# Substitutions in a nanobody modelled against FlgN

The target was the flagellar biosynthesis protein FlgN from Neptuniibacter, possibly a single domain of it. The starting nanobody lay against its helices using all three CDR loops. In CDR1, R27 formed a salt bridge with target E48, F28 packed on target E48, A51 and L52, and L31 on target L18, L19 and R55. CDR2 made polar contacts with target T11 and E14, while the leucines of CDR3 covered target T11, L12, Q15, F59, E62 and L66.

All structures and binding changes were predicted by a computational model, not measured. Each variant was made from, and compared with, the baseline, meaning the best design up to that point. Numbering is sequential along each chain rather than by an antibody scheme.

Target sequence: MTEQQLTELNTLLEQGILLLESLNSIYDKELEALSSKDLDRLSDTTQEKMALLNRFHDFTLERVELLKSFGYNTEIGDYGLPDAVEENPSQRVTAEHYVVIKQHLKELQQKNKRNEQAIHRSQQNVTQLLAIVRGHKKQDQLYNKAGSSGLYKAQNRIGKA

Starting nanobody: QVQLVETGGGLVQAGGSLRLSCAASGRFFLLNIMAWFRQAPGTEREFVALILGNGRAIYADSVKGRFVISRDNDKNMAYLQMNSLKSEDTAIYYCGAREGLLLRGYDNPDEYDYWGQGTQVTVSS

The predicted pose of the binder on its target:
């Protein structure tokens, strides 16, 4: 890999790190919105999260396209660069960027699990409260069929259909 | 959608200094590449400088060492400090923003998604 190719790749990886840092922050904001039970805040935070996830998806595609333009095989998942990349000081920077990226992805996986558990508990609480308000009816209606992620997103879509 | 507003243009004598500001609206300023371009009458927009969200900058050869680009991510601001100004620096200066992540085409104005209205810089000899 040439010095110019390494510079392009390292710049893209730095942008990916900024994206991942923003995603880590938005997952914390999502948990805060869930805890406060502020549906407007949660809706705004979910829109921001989706926009960041879309941009991160674009980052993964652009990384693959960039490596293809350098002549590397892109059929294999997120493998690093060929061995020739490892013998250059700029290759060490690239390797360090991949370490940081992997750390952020691990944190995101943990935060995603954390937030999904909080959403699931919120759905159960809403279901229980609706049953109490209605006097004893089994809660098998509006939101049980929407699935674990549907309460917050499907309500907006139901309003638009 | 991002809206960009440039300020700080004006008339200055050769050898002088001027600081341009670009206020950005919208989400995710940190993730946008911010750039300055300039256009003299009868020419195409010419790349001046860009700055990534992490503070890395790229300059056109014609301004390297005289101009300094910076950004304040908390205030959604980008700046261009122009020193040792020459008459050839006379142009309308435009702030541009780009959501794309690759630097490929960084000096091509068609690769930028948003533009301000521009601010006139005039350097008198």
């Amino acid at each position: 890999m040439t010095e110019q190719q390494l510079t392009e790749l390292n710049t893209l990886l730095e942008q990916g790190i900024l994206l991942l840092e923003s995603l880590n922050s938005i997952y914390d904001k999502e948990l805060e919105a869930l805890s406060s039970k502020d549906l407007d805040r949660l809706s705004d935070t979910t829109q921001e999260k989706m926009a960041l996830l879309n941009r991160f998806h674009d980052f993964t595609l652009e990384r693959v396209e960039l490596l293809k333009s350098f002549g590397y095989n892109t059929e294999i998942g997120d493998y690093g660069l060929p061995d020739a990349v490892e013998e250059n000081p700029s290759q060490r920077v690239t390797a360090e960027h991949y370490v940081v990226i992997k750390q952020h992805l691990k944190e995101l996986q943990q935060k995603n699990k954390r937030n999904e558990q909080a959403i699931h508990r919120s759905q159960q609480n809403v279901t229980q409260l609706l049953a109490i308000v209605r006097g004893h009816k089994k809660q098998d209606q509006l939101y049980n069929k929407a699935g674990s992620s549907g309460l917050y997103k499907a309500q907006n879509r139901i309003g638009k259909a | 959608q991002v809206q960009l507003v440039e300020t700080g243009g004006g008339l200055v004598q050769a050898g002088g200094s001027l600081r341009l500001s670009c206020a950005a609206s919208g989400r995710f300023f940190l993730l946008n590449i911010m750039a300055w371009f300039r256009q003299a009458p009868g020419t195409e927009r010419e790349f001046v400088a860009l700055i990534l969200g992490n503070g890395r900058a790229i300059y056109a050869d014609s301004v390297k060492g005289r101009f300094v680009i910076s950004r304040d991510n908390d205030k959604n601001m980008a700046y261009l400090q122009m020193n040792s100004l020459k008459s050839e620096d006379t142009a309308i200066y435009y702030c541009g923003a780009r959501e794309g992540l690759l630097l490929r085409g960084y000096d091509n104005p068609d690769e930028y998604d948003y533009w301000g209205q521009g601010t006139q810089v005039t350097v008198s000899s």

1. G to A at position 53 was predicted to impair binding severely. This CDR2 glycine had only grazed target Q15 and L18, yet the alanine variant could not be placed reliably. The site may lack room for a methyl group, or the loop may need a backbone shape that glycine permits.

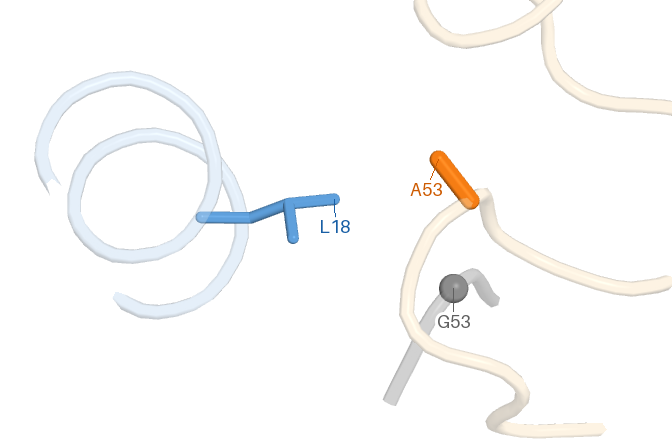
G to A at position 53 near target L18, with the old side chain in gray, the new in orange and target residues in blue. Here and below, any dashes link polar atoms that lie close in one sampled model; a bond that most other predictions lack is treated as absent in the text.

2. L to N at position 101 with L to F at position 103 gave a large predicted gain. In CDR3, L101 had packed on target L12, Q15 and F59; asparagine kept Q15 and hydrogen-bonded to target E62, a suitable partner for its amide. Position 103 stayed on target T11. The backbone of binder L31 also gained a hydrogen bond to target Q15, and binder L52 met target T11. The two contributions could not be separated, and both substitutions entered the baseline.

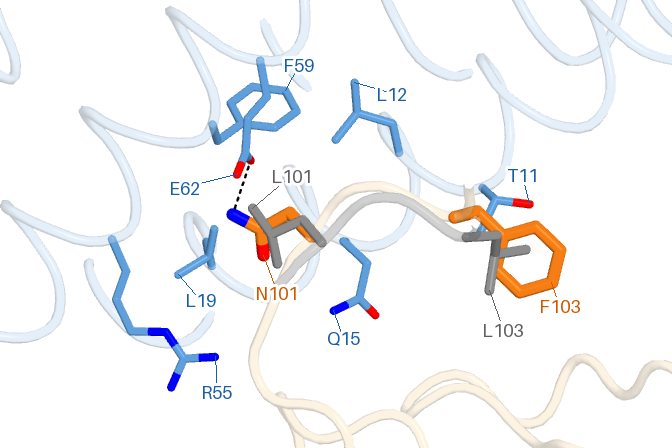
L to N at position 101 and L to F at position 103, with target T11, L12, Q15, F59 and E62.

3. F to Y at position 28 with L to P at position 31 ranked far worse. No dependable pose remained to replace the CDR1 contacts with target L18, L19 and L52. Tyrosine adds a hydroxyl to a partly nonpolar contact, while proline restricts the backbone and lacks leucine's reach; either could have been responsible.

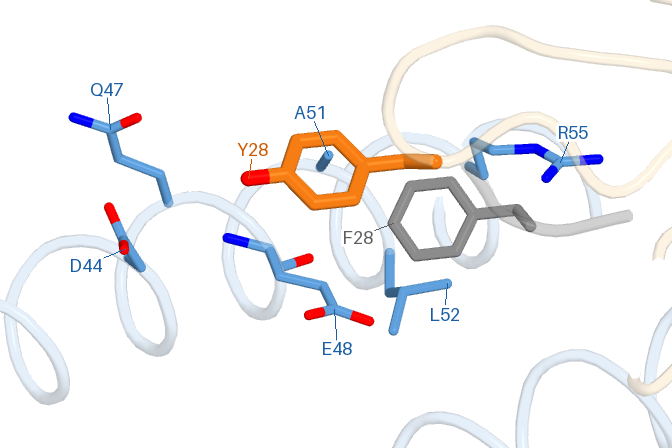
F to Y at position 28, with target E48, A51 and L52.

4. L to M at position 31 with I to R at position 33 underperformed badly in silico. Binder I33 had rested on target Q15, and L31 on target L18, L19 and R55. The variant's placement was uncertain. Methionine is a mild change, but arginine brings length and charge that may not fit here.

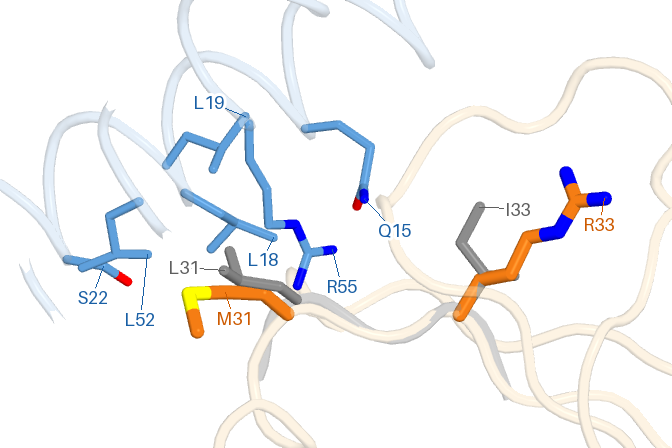
L to M at position 31 and I to R at position 33, with target Q15, L18, L19 and R55.

5. With L to V at position 30 and L to M at position 52, computed binding went up. In CDR1, the shorter valine only brushed target L18 and S22, whereas leucine had packed on L18. In CDR2, the flexible methionine extended from target T11 to Q15. Binder R56 lost its hydrogen bond to target T11 and its packing on E14, so the contacts did not clearly explain the gain. Both substitutions were carried forward.

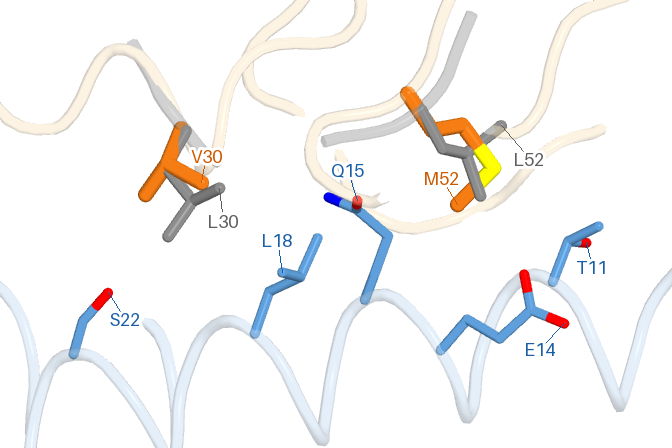
L to V at position 30 and L to M at position 52, with target T11, Q15, L18 and S22.

6. F to I at position 28 with R to S at position 104 produced a large predicted loss. Binder F28 had covered target E48 and L52, and R104 in CDR3 had made a salt bridge with target E8 and a hydrogen bond to S69. Removing the ring and the charge may have loosened both ends of the interface, and no reliable pose emerged.

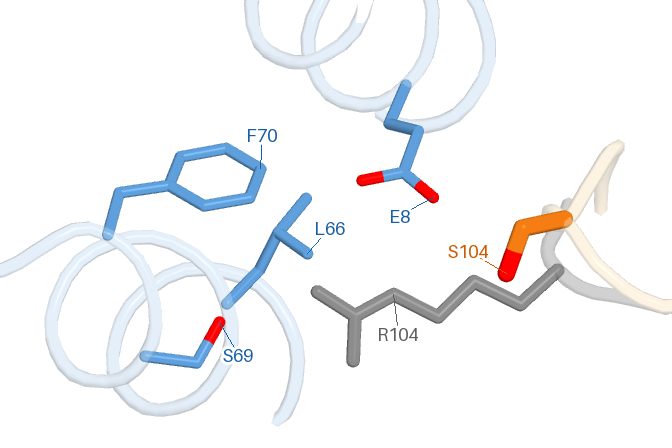
R to S at position 104, with target E8, L66 and S69.

7. L to I at position 31 with G to Y at position 53 ranked much worse. The model could not settle on a complex. Isoleucine branches closer to the backbone and might fit target L18 and L19 differently, but the tyrosine alone could account for this, given the result with alanine at position 53.

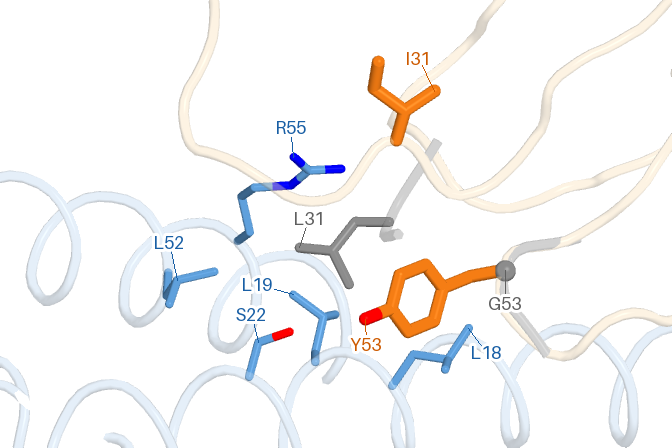
L to I at position 31 and G to Y at position 53, with target L18, L19 and R55.

8. For L to E at position 31 with R to L at position 104, computed binding fell sharply. The nanobody adopted a different pose, with E31 against target Y27, K49 and L53, and L104 against target Y79. The original site probably suited neither a carboxylate beside target L18 and L19 nor a leucine beside target E8.

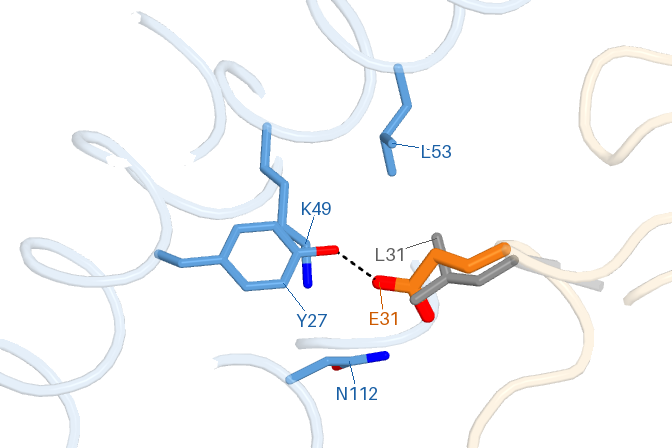
L to E at position 31, with target Y27, K49 and L53.

9. L to W at position 102 was predicted to impair binding greatly. The CDR3 leucine had packed on target L12 and E62. Tryptophan lay on target T11 instead, and binder F103 lost its contact there, although N101 gained packing on target E62. The indole was probably too bulky for the leucine's place.

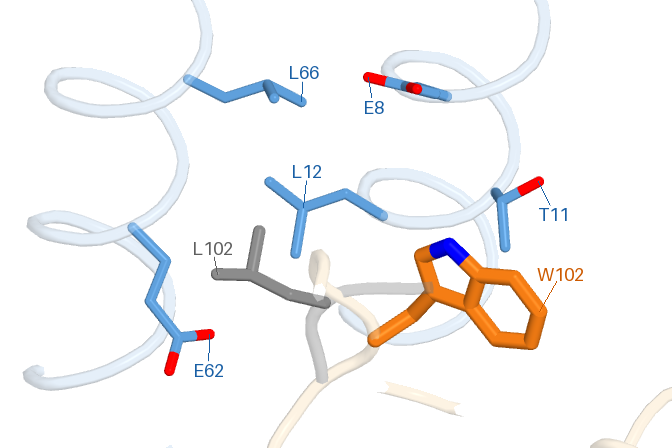
L to W at position 102, with target T11, L12 and E62.

10. G to S at position 100 strongly underperformed in silico. This CDR3 glycine had made only marginal contact with target Q15, but serine left the pose unresolved. Crowding or altered loop geometry seemed likelier than a lost interaction.

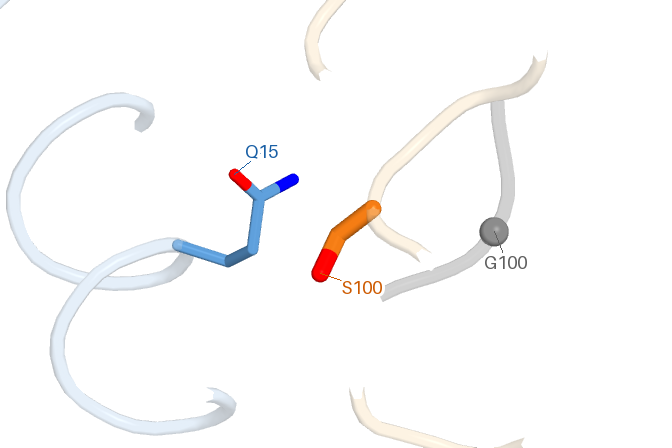
G to S at position 100, with target Q15.

11. F to L at position 28 with L to W at position 31 led to a steep predicted loss. No trustworthy complex was obtained. Both sites stayed hydrophobic, suggesting that shape mattered too: leucine might cover too little of target L52, or tryptophan might crowd target L18 and L19.

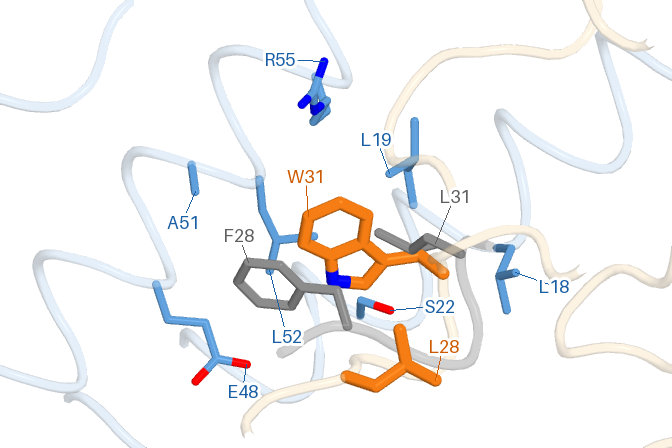
F to L at position 28 and L to W at position 31, with target L18, L19, E48 and L52.

12. M to L at position 52 with F to L at position 103 left computed binding essentially unchanged. Both restored leucines packed on target T11. Position 52 lost target Q15, while binder N101 gained a hydrogen bond to it and packing on target E62. Unless their effects cancelled, these two positions may have contributed little to the earlier gains. The baseline was retained.

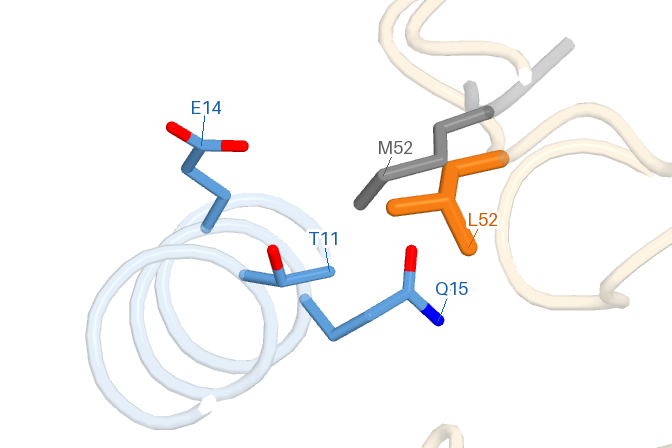
M to L at position 52, with target T11, E14 and Q15.

13. R to D at position 27 with G to P at position 53 ranked far below the baseline. The variant had no well-defined placement. Aspartate could be repelled by target E48, where arginine had packed, and proline would stiffen CDR2 at an already sensitive glycine.

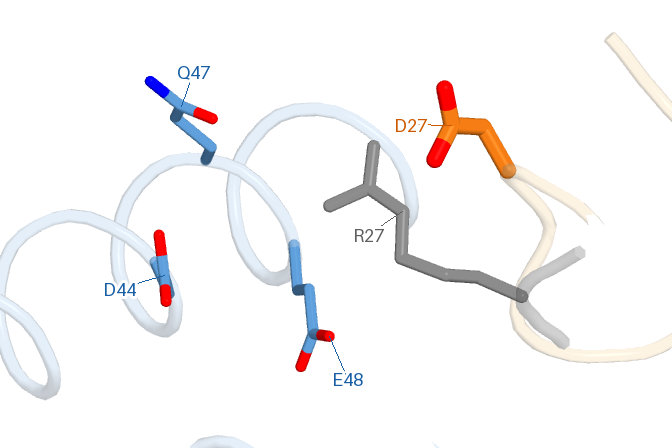
R to D at position 27, with target D44, Q47 and E48.

14. N to F at position 101 was predicted to improve binding. The hydrogen bond to target E62 gave way to packing across target L12, Q15, L19, D58, F59 and E62. The ring apparently filled this partly hydrophobic surface more fully than asparagine or the original leucine. Binder R56 regained its contacts with target T11 and E14. Binder L102 stopped packing on target L12 and E62 but took over from L31 in making a backbone hydrogen bond to target Q15. This variant became the baseline.

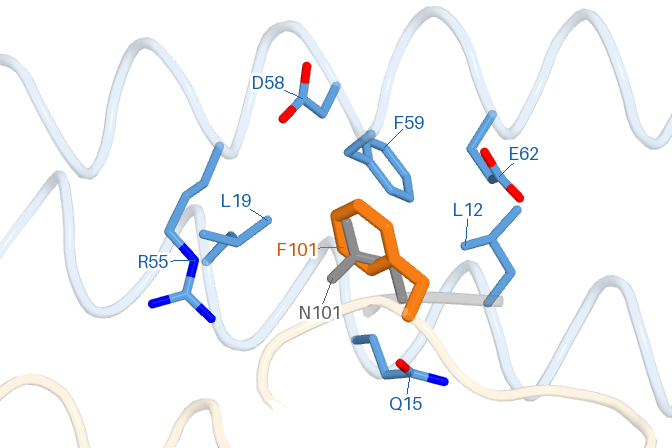
N to F at position 101, with target L12, Q15, L19, D58, F59 and E62.

15. M to Y at position 52 with G to S at position 53 sent computed binding far down. Tyrosine kept target T11 but lost the methionine's contacts with target E14 and Q15, and serine merely skimmed target Q15 and L18. The pose shifted, taking binder R27 and F28 off target E48 and L52. Added bulk in CDR2 may thus have displaced CDR1.

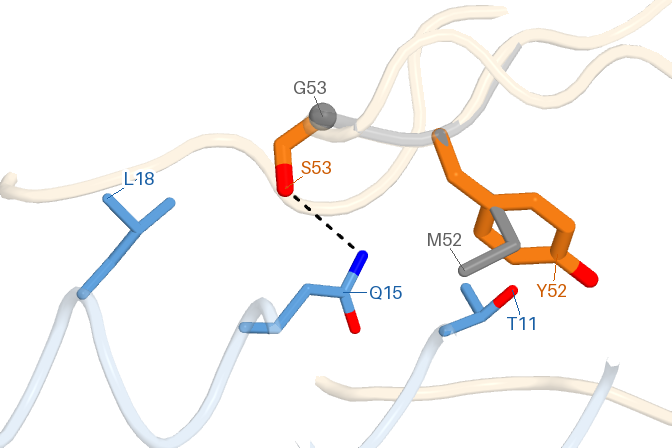
M to Y at position 52 and G to S at position 53, with target T11, Q15 and L18.

The best design overall was variant 14, which carried V30, M52, F101 and F103. It ranked far better than the starting nanobody, and its interface was predicted with confidence.

Final nanobody: QVQLVETGGGLVQAGGSLRLSCAASGRFFVLNIMAWFRQAPGTEREFVALIMGNGRAIYADSVKGRFVISRDNDKNMAYLQMNSLKSEDTAIYYCGAREGFLFRGYDNPDEYDYWGQGTQVTVSS

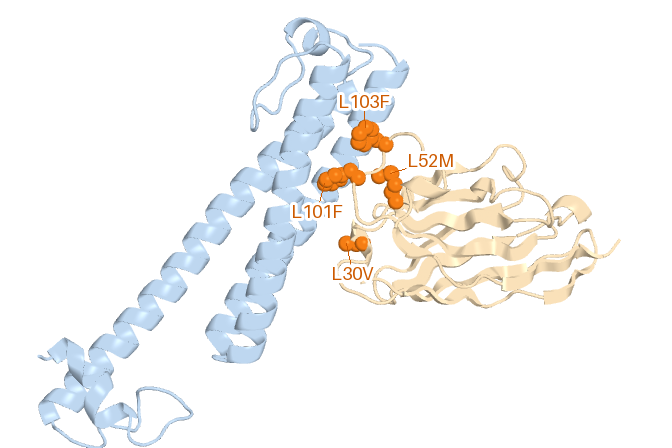
The final complex, with the target in pale blue, the nanobody in pale orange and side chains that differ from the start as orange spheres.

The predictions favored a hydrophobic center with complementary charges around it. The clearest single preference was for phenylalanine at binder position 101, over target L12, L19 and F59. Binder L31 on target L18 and L19, and F28 on target L52, appeared worth keeping, although neither was substituted alone. At the edges, binder R27, R56 and R104 paired with target E48, E14 and E8, respectively, and N54 hydrogen-bonded to E14. With N101 present, binder positions 52 and 103 tolerated a joint return to leucine. The predictions argued against replacing binder G53 or G100, even with small residues, and against tryptophan at position 102. Less certainly, they also disfavored a charge at position 31 and loss of the arginines facing the target's glutamates.